Side-chain requirements of a nanobody against a Nisaea oxidase family protein

A methionine on a loop near the N terminus lay at the heart of the site examined on the target, a pyridoxamine 5'-phosphate oxidase family protein from Nisaea. Its side chain formed a hydrophobic patch with residues of a neighbouring helix and of the C-terminal strands. All structures and effects on binding described here were predicted by computation, and none was measured experimentally.

Target sequence: MSEKQDMDPEAIALIDRASALFSKAPENADAPFRYPVLSTVARDGSPNGRTLVLRTANPATWQATLHTDSRAEKVAELAANDAAMLVFYDQQASMQLRLKGTISQKLDKAALKAIWEKLPASTRPNYRASLSTGSAISAAGDGIAPSGALSGFENFSVLTFTTETVDILQLARSGNRRYRLDVLSGTGTWLIP

Starting nanobody (VHH) sequence: QVQLQESGGGLVQPGGSLRLSCAASGFFIYLSIMSWVRQAPGEGREWVSAITPSGGDTYYADSVKGRFTIARDNVKNTLYLLMDSLKSDDTAVYYCARARNDNFRKGDYDIWGQGTQVTVSS

Predicted structure:
């Protein structure tokens, strides 16, 4: 007998809640899932992490995009080791979401330009600063003045996060629930919370 | 152990209806992008319809829009194609398939069923 798989309605409901929070977050500035932590592996093997803005979130594939300054140290880290994790938490929903996967930076210049031109004008100055985020400075405010880069586009890049596994933790007084999805195999299972 | 098995094909008169089923094992249809693809005699494979995971956006080839409906039962792990207003041009072997990615119109599938024959003739 083939192992027929029936999906538990409770698992379906949990995945639907996580998928909705994930996929709707990019368009809602108040959504906690819009501001995940991106964890990366530094060149020395140590962990590194920072909060980034979730720009797109595909509920069919769990793929995500984030914007970054091409000069940022995370870009060099990801070129050496593309393994990464996105960690989300929504306090009102009492849900943690973890996406484990890899990052690529393979969009061509035309695709990057199209995304750049749709950005709010208020975000473009961030890419014109003479120094990138995390650069050492002598006093607060140093290095923010424009570098002479007129558009800022030359420092703009997009990270594409390709998700391999999804880990959903729902906290509840009725009992915590944890579920893991394998995106590539199309399988999933309950875990001990 | 990953398997797709279609059923529900048969002989039907023009204007008739059929419901195809596709039972999956080894993975969850709810977590996958699933398509129906058909192959008429002497022709290449033609994408017919797709449904995406979780809430399920549906997509249809122009040749079947308004006549065919893709659906699934996630608890039973079964994909369906409801075919109405069948024409002789719909005669084909119908396959269910799991798409590797969002390029499901371009035929990027990693799992295929064995197919079920649909014949529309007077």
């Amino acid at each position: 007998m083939s192992e027929k798989q029936d999906m538990d309605p409770e698992a379906i409901a949990l995945i639907d809640r996580a998928s909705a929070l994930f996929s709707k977050a990019p368009e809602n500035a108040d959504a906690p899932f819009r501001y995940p932590v991106l964890s990366t592996v530094a060149r020395d093997g140590s962990p590194n992490g920072r909060t980034l803005v979730l720009r797109t979130a595909n509920p069919a594939t769990w793929q995500a995009t984030l914007h970054t300054d091409s000069r940022a140290e995370k870009v060099a880290e990801l070129a050496a080791n593309d393994a990464a994790m996105l960690v989300f938490y929504d306090q009102q929903a009492s849900m943690q979401l973890r996406l484990k996967g890899t990052i690529s930076q393979k969009l061509d210049k035309a695709a990057l330009k199209a995304i750049w031109e749709k950005l709010p004008a208020s975000t473009r100055p961030n890419y014109r600063a003479s120094l990138s985020t995390g650069s050492a400075i002598s006093a607060a405010g140093d290095g923010i003045a424009p570098s002479g880069a007129l558009s800022g586009f030359e420092n703009f890049s997009v990270l594409t996060f390709t998700t391999e596994t999804v880990d959903i933790l729902q906290l509840a007084r009725s009992g915590n629930r944890r579920y893991r999805l394998d995106v590539l195999s199309g399988t999933g299972t309950w875990l001990i919370p | 152990q990953v398997q797709l098995q279609e059923s529900g094909g048969g002989l039907v008169q023009p204007g008739g209806s059929l419901r195809l089923s596709c039972a999956a094992s080894g993975f969850f249809i709810y977590l996958s992008i699933m398509s129906w693809v058909r192959q008429a005699p002497g022709e290449g494979r033609e994408w017919v319809s797709a449904i995406t995971p979780s809430g399920g956006d549906t997509y249809y080839a122009d040749s079947v829009k308004g006549r065919f409906t893709i659906a699934r039962d996630n608890v039973k792990n079964t994909l369906y194609l409801l075919m109405d207003s069948l024409k002789s041009d719909d005669t084909a072997v119908y396959y269910c398939a799991r798409a590797r990615n969002d390029n499901f119109r371009k035929g990027d599938y990693d799992i295929w069923g064995q197919g079920t024959q649909v014949t529309v003739s007077s």

Residues were numbered sequentially along each chain, without an antibody numbering scheme. In the starting model, F28, Y30 and L31 of the binder's CDR1 surrounded the methionine, target M7, while CDR2 and CDR3 reached the target segment from N58 to T61. Each mutant was made from, and compared with, the best design at that point, called the parent sequence.

The CDR2 mutation T52→I ranked about level with the parent sequence and was not kept. Threonine and isoleucine both rested against target A60, so the more hydrophobic side chain found no new partner. An added contact between binder N74 and target I12 brought no evident benefit.

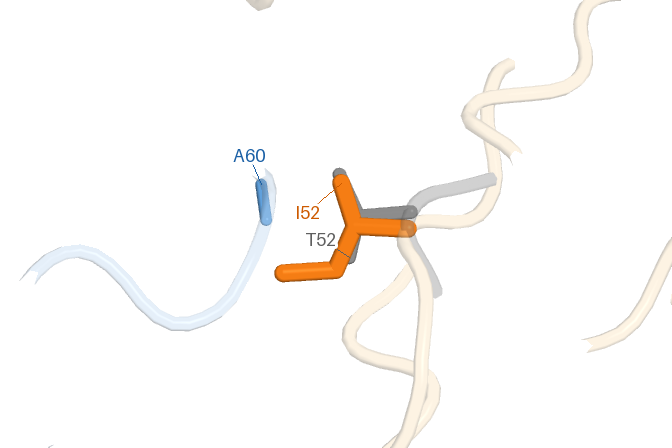
T52→I beside target A60, with the old side chain in gray, the new one in orange and target residues in blue. Here and below, any dashes link polar atoms that lie close in one sampled model; the text counts only contacts that most of the models share.

In CDR3, D102→T was computed to be roughly neutral and was set aside. The aspartate had hydrogen-bonded to target N58 and lain against target T61, whereas threonine only grazed T61. That hydrogen bond seemed dispensable, although a new contact between binder V75 and target P9 may have offset its loss.

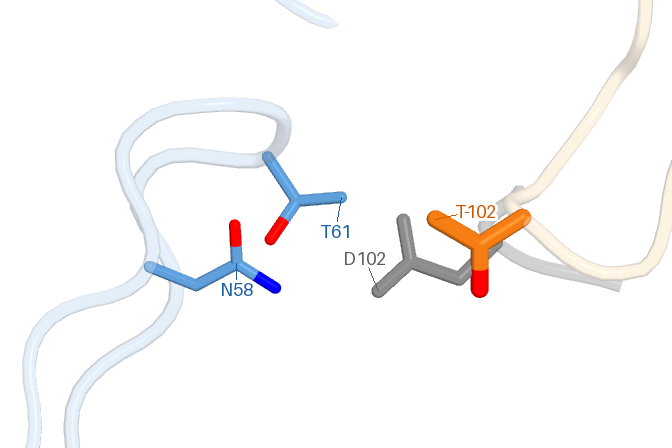
D102→T with target N58 and T61.

The double mutant Y30→N and S54→G ranked far worse. Binder Y30 had covered target M7, I12 and I15 and hydrogen-bonded to target D16, while S54 in CDR2 had only skimmed the surface. The mutant could not be placed reliably. Loss of the large ring was a plausible cause, but the two mutations were not separated.

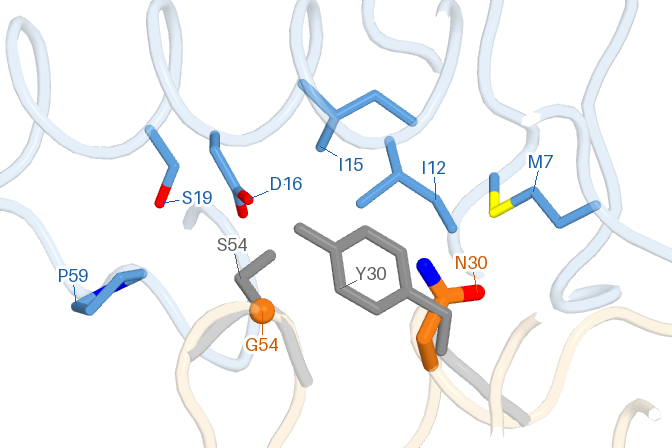
Y30→N and S54→G, overlaid on the parent's pose, with target M7, I12, I15, D16, S19 and P59.

With F28→I in CDR1, predicted binding was essentially unchanged, and the parent sequence stood. Isoleucine kept the contacts with target M7 and T187 and the main-chain hydrogen bond to target G186. It gave up target Q5 and G188, and binder Y30 lost contact with target I15, at no apparent cost in this background.

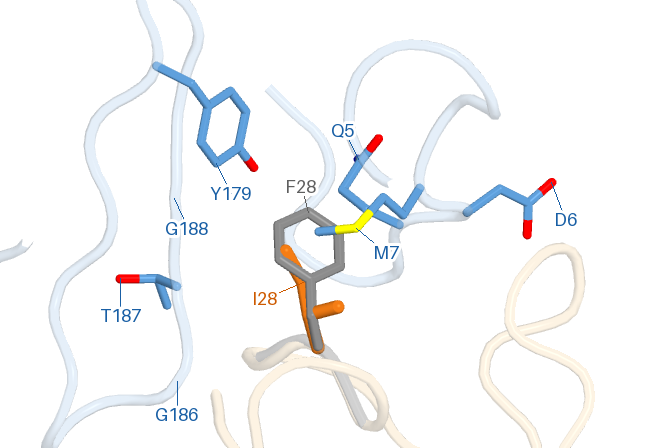
F28→I among target Q5, M7, G186, T187 and G188.

Y30→L was computed to be strongly unfavorable, and no dependable binding geometry emerged. Leucine is hydrophobic, but it lacks the tyrosine's broad ring and its hydroxyl. This suggested that hydrophobicity alone was insufficient where target M7, I12 and I15 adjoined the acidic D16.

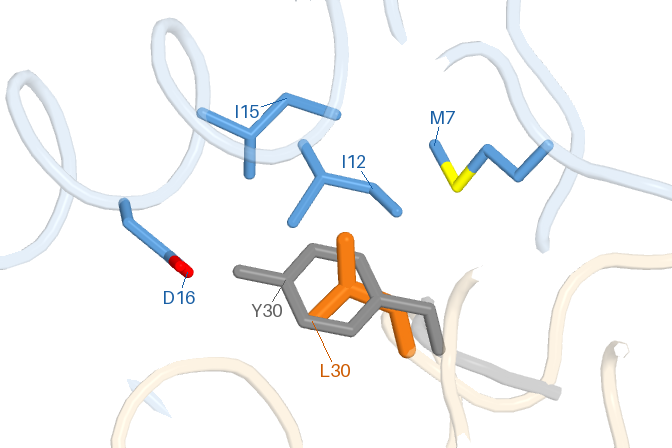
Y30→L with target M7, I12, I15 and D16.

Combining F28→Y with Y30→I gave a mutant that underperformed in silico. Both original rings had lain on target M7, and the new contacts could not be assigned with confidence. Isoleucine could not supply a side-chain hydrogen bond to target D16, though the share of each mutation remained unknown.

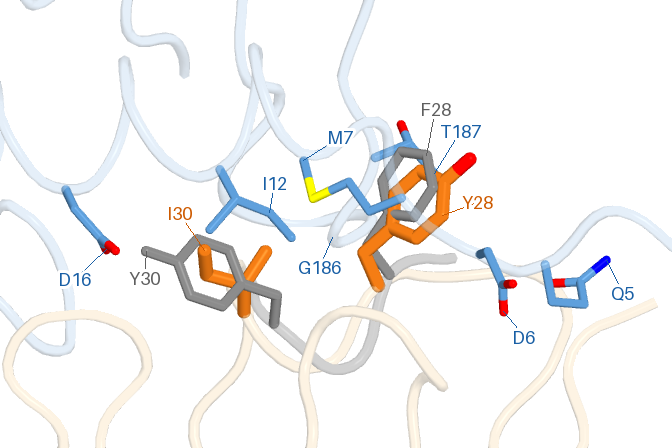
F28→Y and Y30→I with target Q5, M7, I12, D16, G186 and T187.

The CDR2 mutant S54→L was predicted to bind better and became the parent sequence. Serine had merely brushed target I15, D16, S19 and P59, whereas leucine settled against target I15 and W62. The larger nonpolar side chain probably buried hydrophobic surface that serine had left uncovered. Elsewhere, binder V75 met target P9, while binder T52 and N77 lost their packing against target A60 and Q5, respectively.

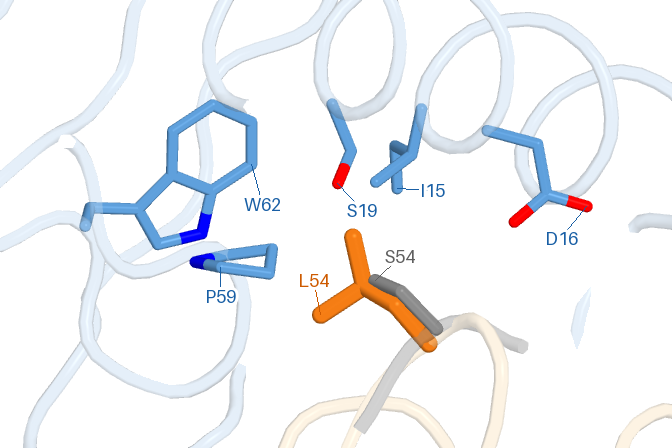
S54→L with target I15, D16, S19, P59 and W62.

On this background, F28→M ranked far worse. Phenylalanine had contacted target Q5, M7 and T187, but the methionine mutant yielded no trustworthy model of the complex. A flexible, unbranched chain may have supported CDR1 less well than a ring or the branched isoleucine tolerated earlier.

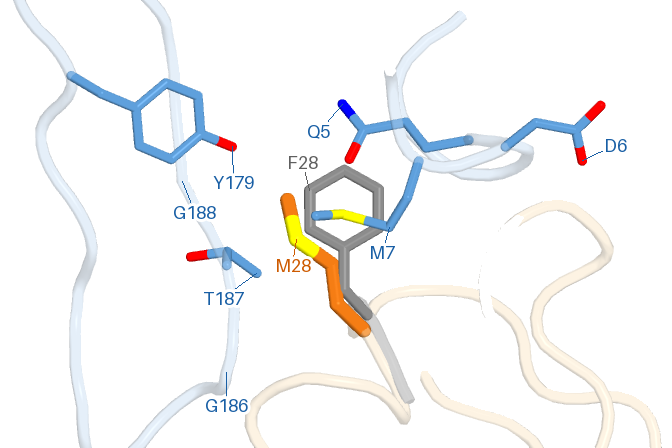
F28→M near target Q5, M7, G186 and T187.

Together, F28→Y and D102→L outperformed the parent sequence in silico by a wide margin, and both were carried forward. Binder Y28 lay against target M7 and T187 and preserved the main-chain bond to target G186. Binder L102 rested on target T61, which the aspartate by then only grazed. Exchanging a poorly engaged charge for nonpolar contact may have helped, but neither mutation was tested alone, and these modest contact changes did not explain so large a gain.

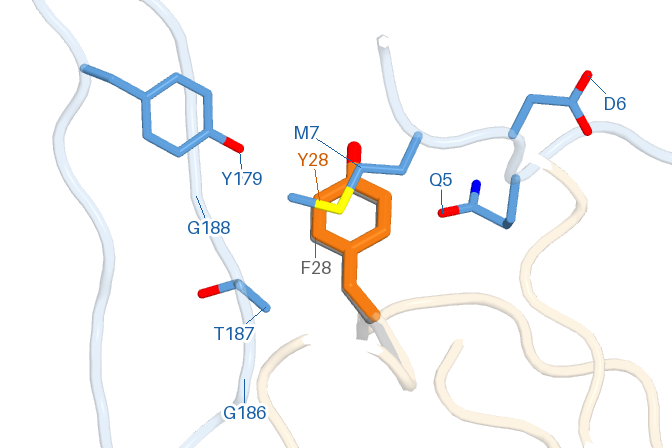
F28→Y with target Q5, M7, Y179, G186 and T187.

The CDR1 pair F27→Q and Y30→M was predicted to bind far worse, with no reliable placement on the target. Binder F27 had made only glancing contacts. Binder Y30, in contrast, had covered target M7, I12 and I15 and hydrogen-bonded to both D16 and the I12 backbone, so its removal was the likelier, though unproven, cause.

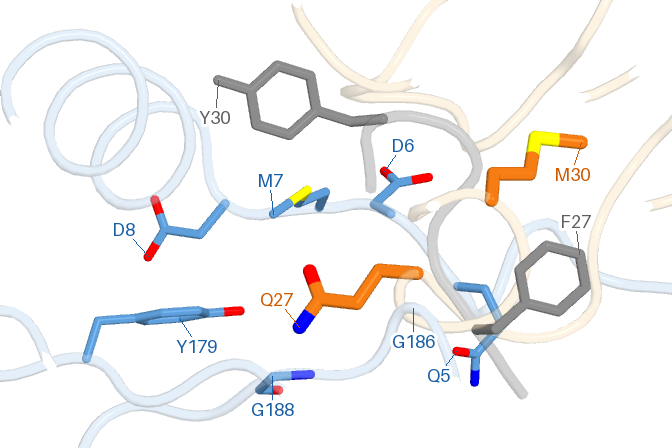
F27→Q and Y30→M, overlaid on the parent's pose, with target Q5, D6, M7, D8, Y179, G186 and G188.

A99→V in CDR3 was computed to be unfavorable. Neither residue made a persistent contact with the target, so the interface offered no explanation. The branched valine might have disturbed the conformation of the loop itself.

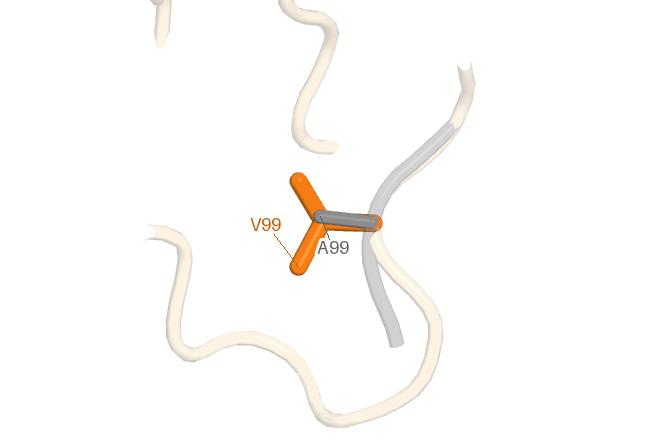
A99→V, with no target residue near enough to be drawn.

G55→Q in CDR2 ranked better and was adopted into the parent sequence. Glycine had made no lasting contact, whereas glutamine reached target P59. The gain was attributable most simply to a side chain lying against the proline ring, which extended the interface next to binder L54.

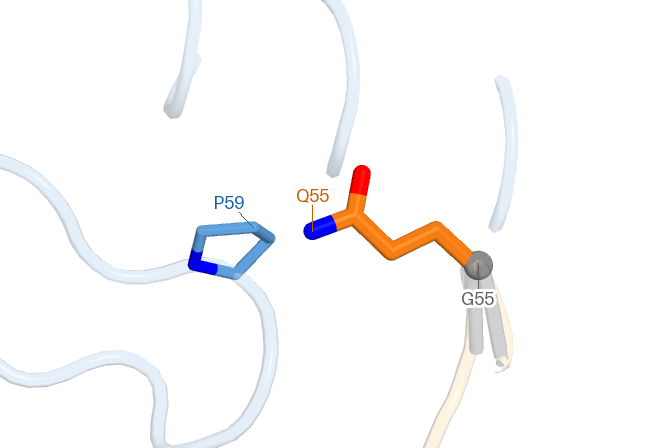
G55→Q beside target P59.

A mutant carrying G26→D and L31→Y in CDR1 underperformed severely in silico. The backbone of binder G26 had hydrogen-bonded to target Q5, and binder L31 had nestled among target M7, L181, G186 and T187. The mutant's position was too uncertain to show which interaction had suffered.

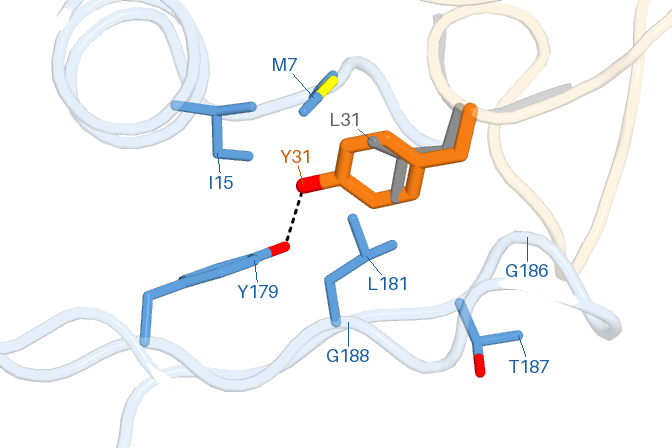
L31→Y with target M7, L181, G186 and T187.

L31→Y alone also ranked far worse, showing that this mutation sufficed for a large loss. Tyrosine retained the leucine's partners, added target I15 and Y179, and hydrogen-bonded to the latter. However, binder Y30 lost its bond to the target I12 backbone, and binder R98 no longer lay against target S185. The ring probably crowded a space suited to leucine, gaining contacts at its neighbours' expense.

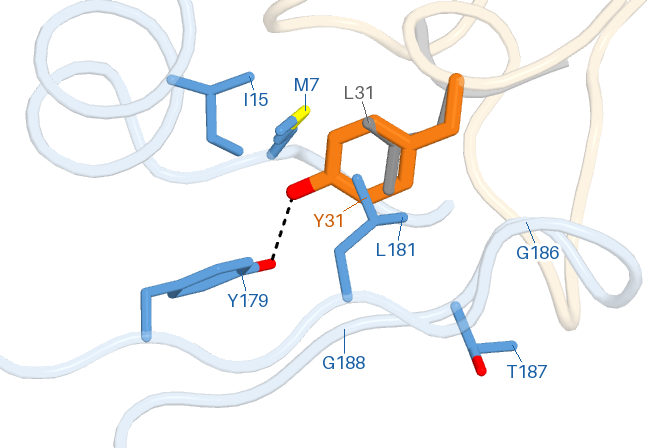
L31→Y among target M7, I15, Y179, L181, G186 and T187.

For Y28→I, the computed effect was strongly unfavorable. Isoleucine still touched target Q5 and M7 and kept the main-chain bond to target G186. Yet binder G26 lost its bond to target Q5, and binder Y30 lost both its bond to target I12 and its contact with target I15. A new hydrogen bond from binder Q55 to target D16 did not compensate. Since isoleucine had earlier replaced phenylalanine without penalty, the cost may have reflected either a specific benefit of tyrosine or the altered background.

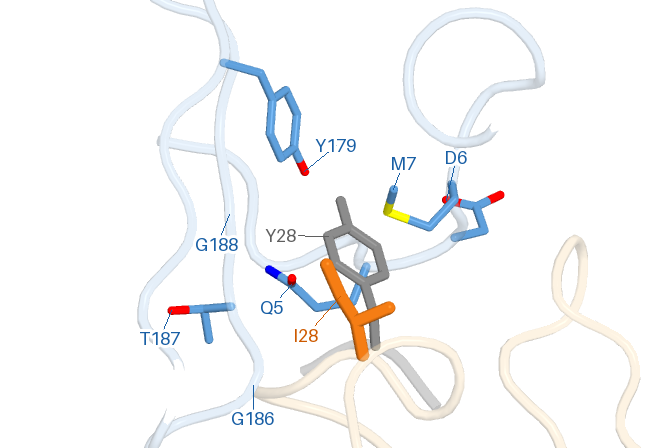
Y28→I with target Q5, M7, G186 and T187.

Y30→R in CDR1, paired with R100→F in CDR3, was predicted to bind much worse. Binder R30 formed a salt bridge with target D6 and still touched target I12, but no longer engaged target M7, I15 or D16. Hydrogen bonds from binder G26, V75 and N77 to the target's N-terminal loop also disappeared. Binder position 100 only skimmed target L184 with either residue, which pointed tentatively to position 30 as the source of the loss.

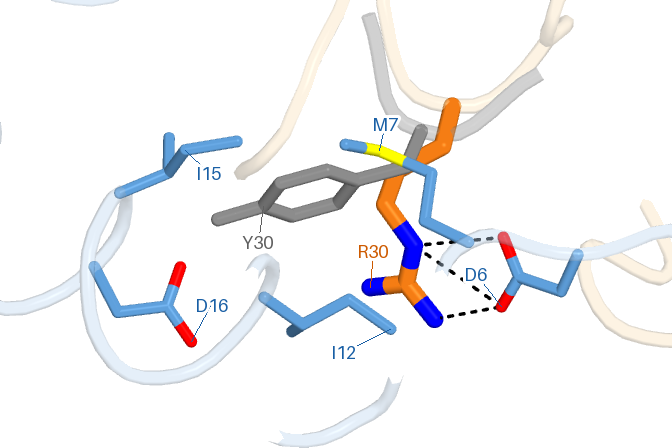
Y30→R with target D6, M7, I12, I15 and D16.

The Y28→A mutant ranked far worse than the parent sequence. The nanobody shifted on the target, and binder A28 lay against target A60, having left Q5, M7 and G186. Binder L31 and V75 lost their interactions with target M7, and binder G26 its bond to target Q5. A substantial side chain at position 28 therefore appeared to keep CDR1 in register.

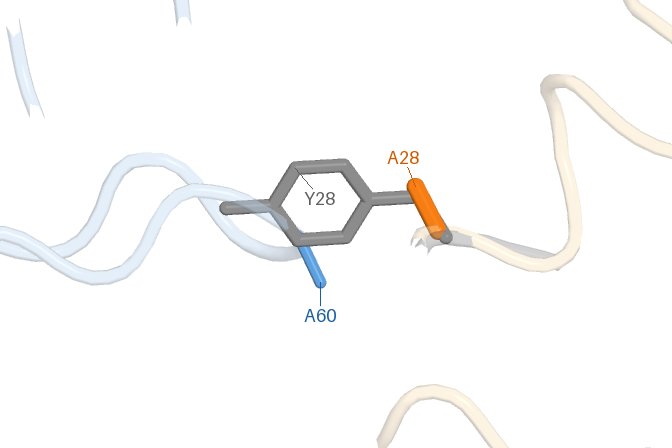
Y28→A with target A60, the parent binder overlaid on the mutant's pose.

The best design overall carried F28→Y, S54→L, G55→Q and D102→L. It ranked far better than the starting nanobody, and its interface was predicted with confidence.

Final sequence: QVQLQESGGGLVQPGGSLRLSCAASGFYIYLSIMSWVRQAPGEGREWVSAITPLQGDTYYADSVKGRFTIARDNVKNTLYLLMDSLKSDDTAVYYCARARNLNFRKGDYDIWGQGTQVTVSS

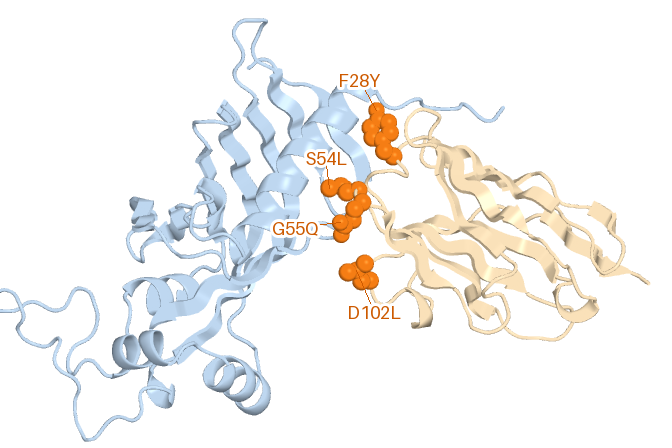
The whole final complex, with the target in pale blue, the binder in pale orange and side chains that differ from the start as orange spheres.

Taken together, the predictions favored a binder whose CDR1 enclosed target M7 with three side chains. Position 30 called for tyrosine, which combined packing on target M7, I12 and I15 with hydrogen bonds to D16 and the I12 backbone; every mutant lacking it ranked lower. Position 31 suited leucine over the bulkier tyrosine. Position 28 was best served by an aromatic ring, with isoleucine tolerated only in the starting background. Hydrogen bonds involving main-chain atoms surrounded this core, linking binder G26 and N77 to target Q5, binder Y28 to target G186, binder V75 to target M7 and binder R98 to target S185.

At the periphery, the predictions favored side chains that turned slight or absent contact into packing: leucine at binder position 54 against target I15 and W62, glutamine at 55 against target P59 and, less certainly, leucine at 102 against target T61. They disfavored alanine or methionine at binder position 28, valine at 99, and new polar contacts obtained by disrupting the arrangement around target M7.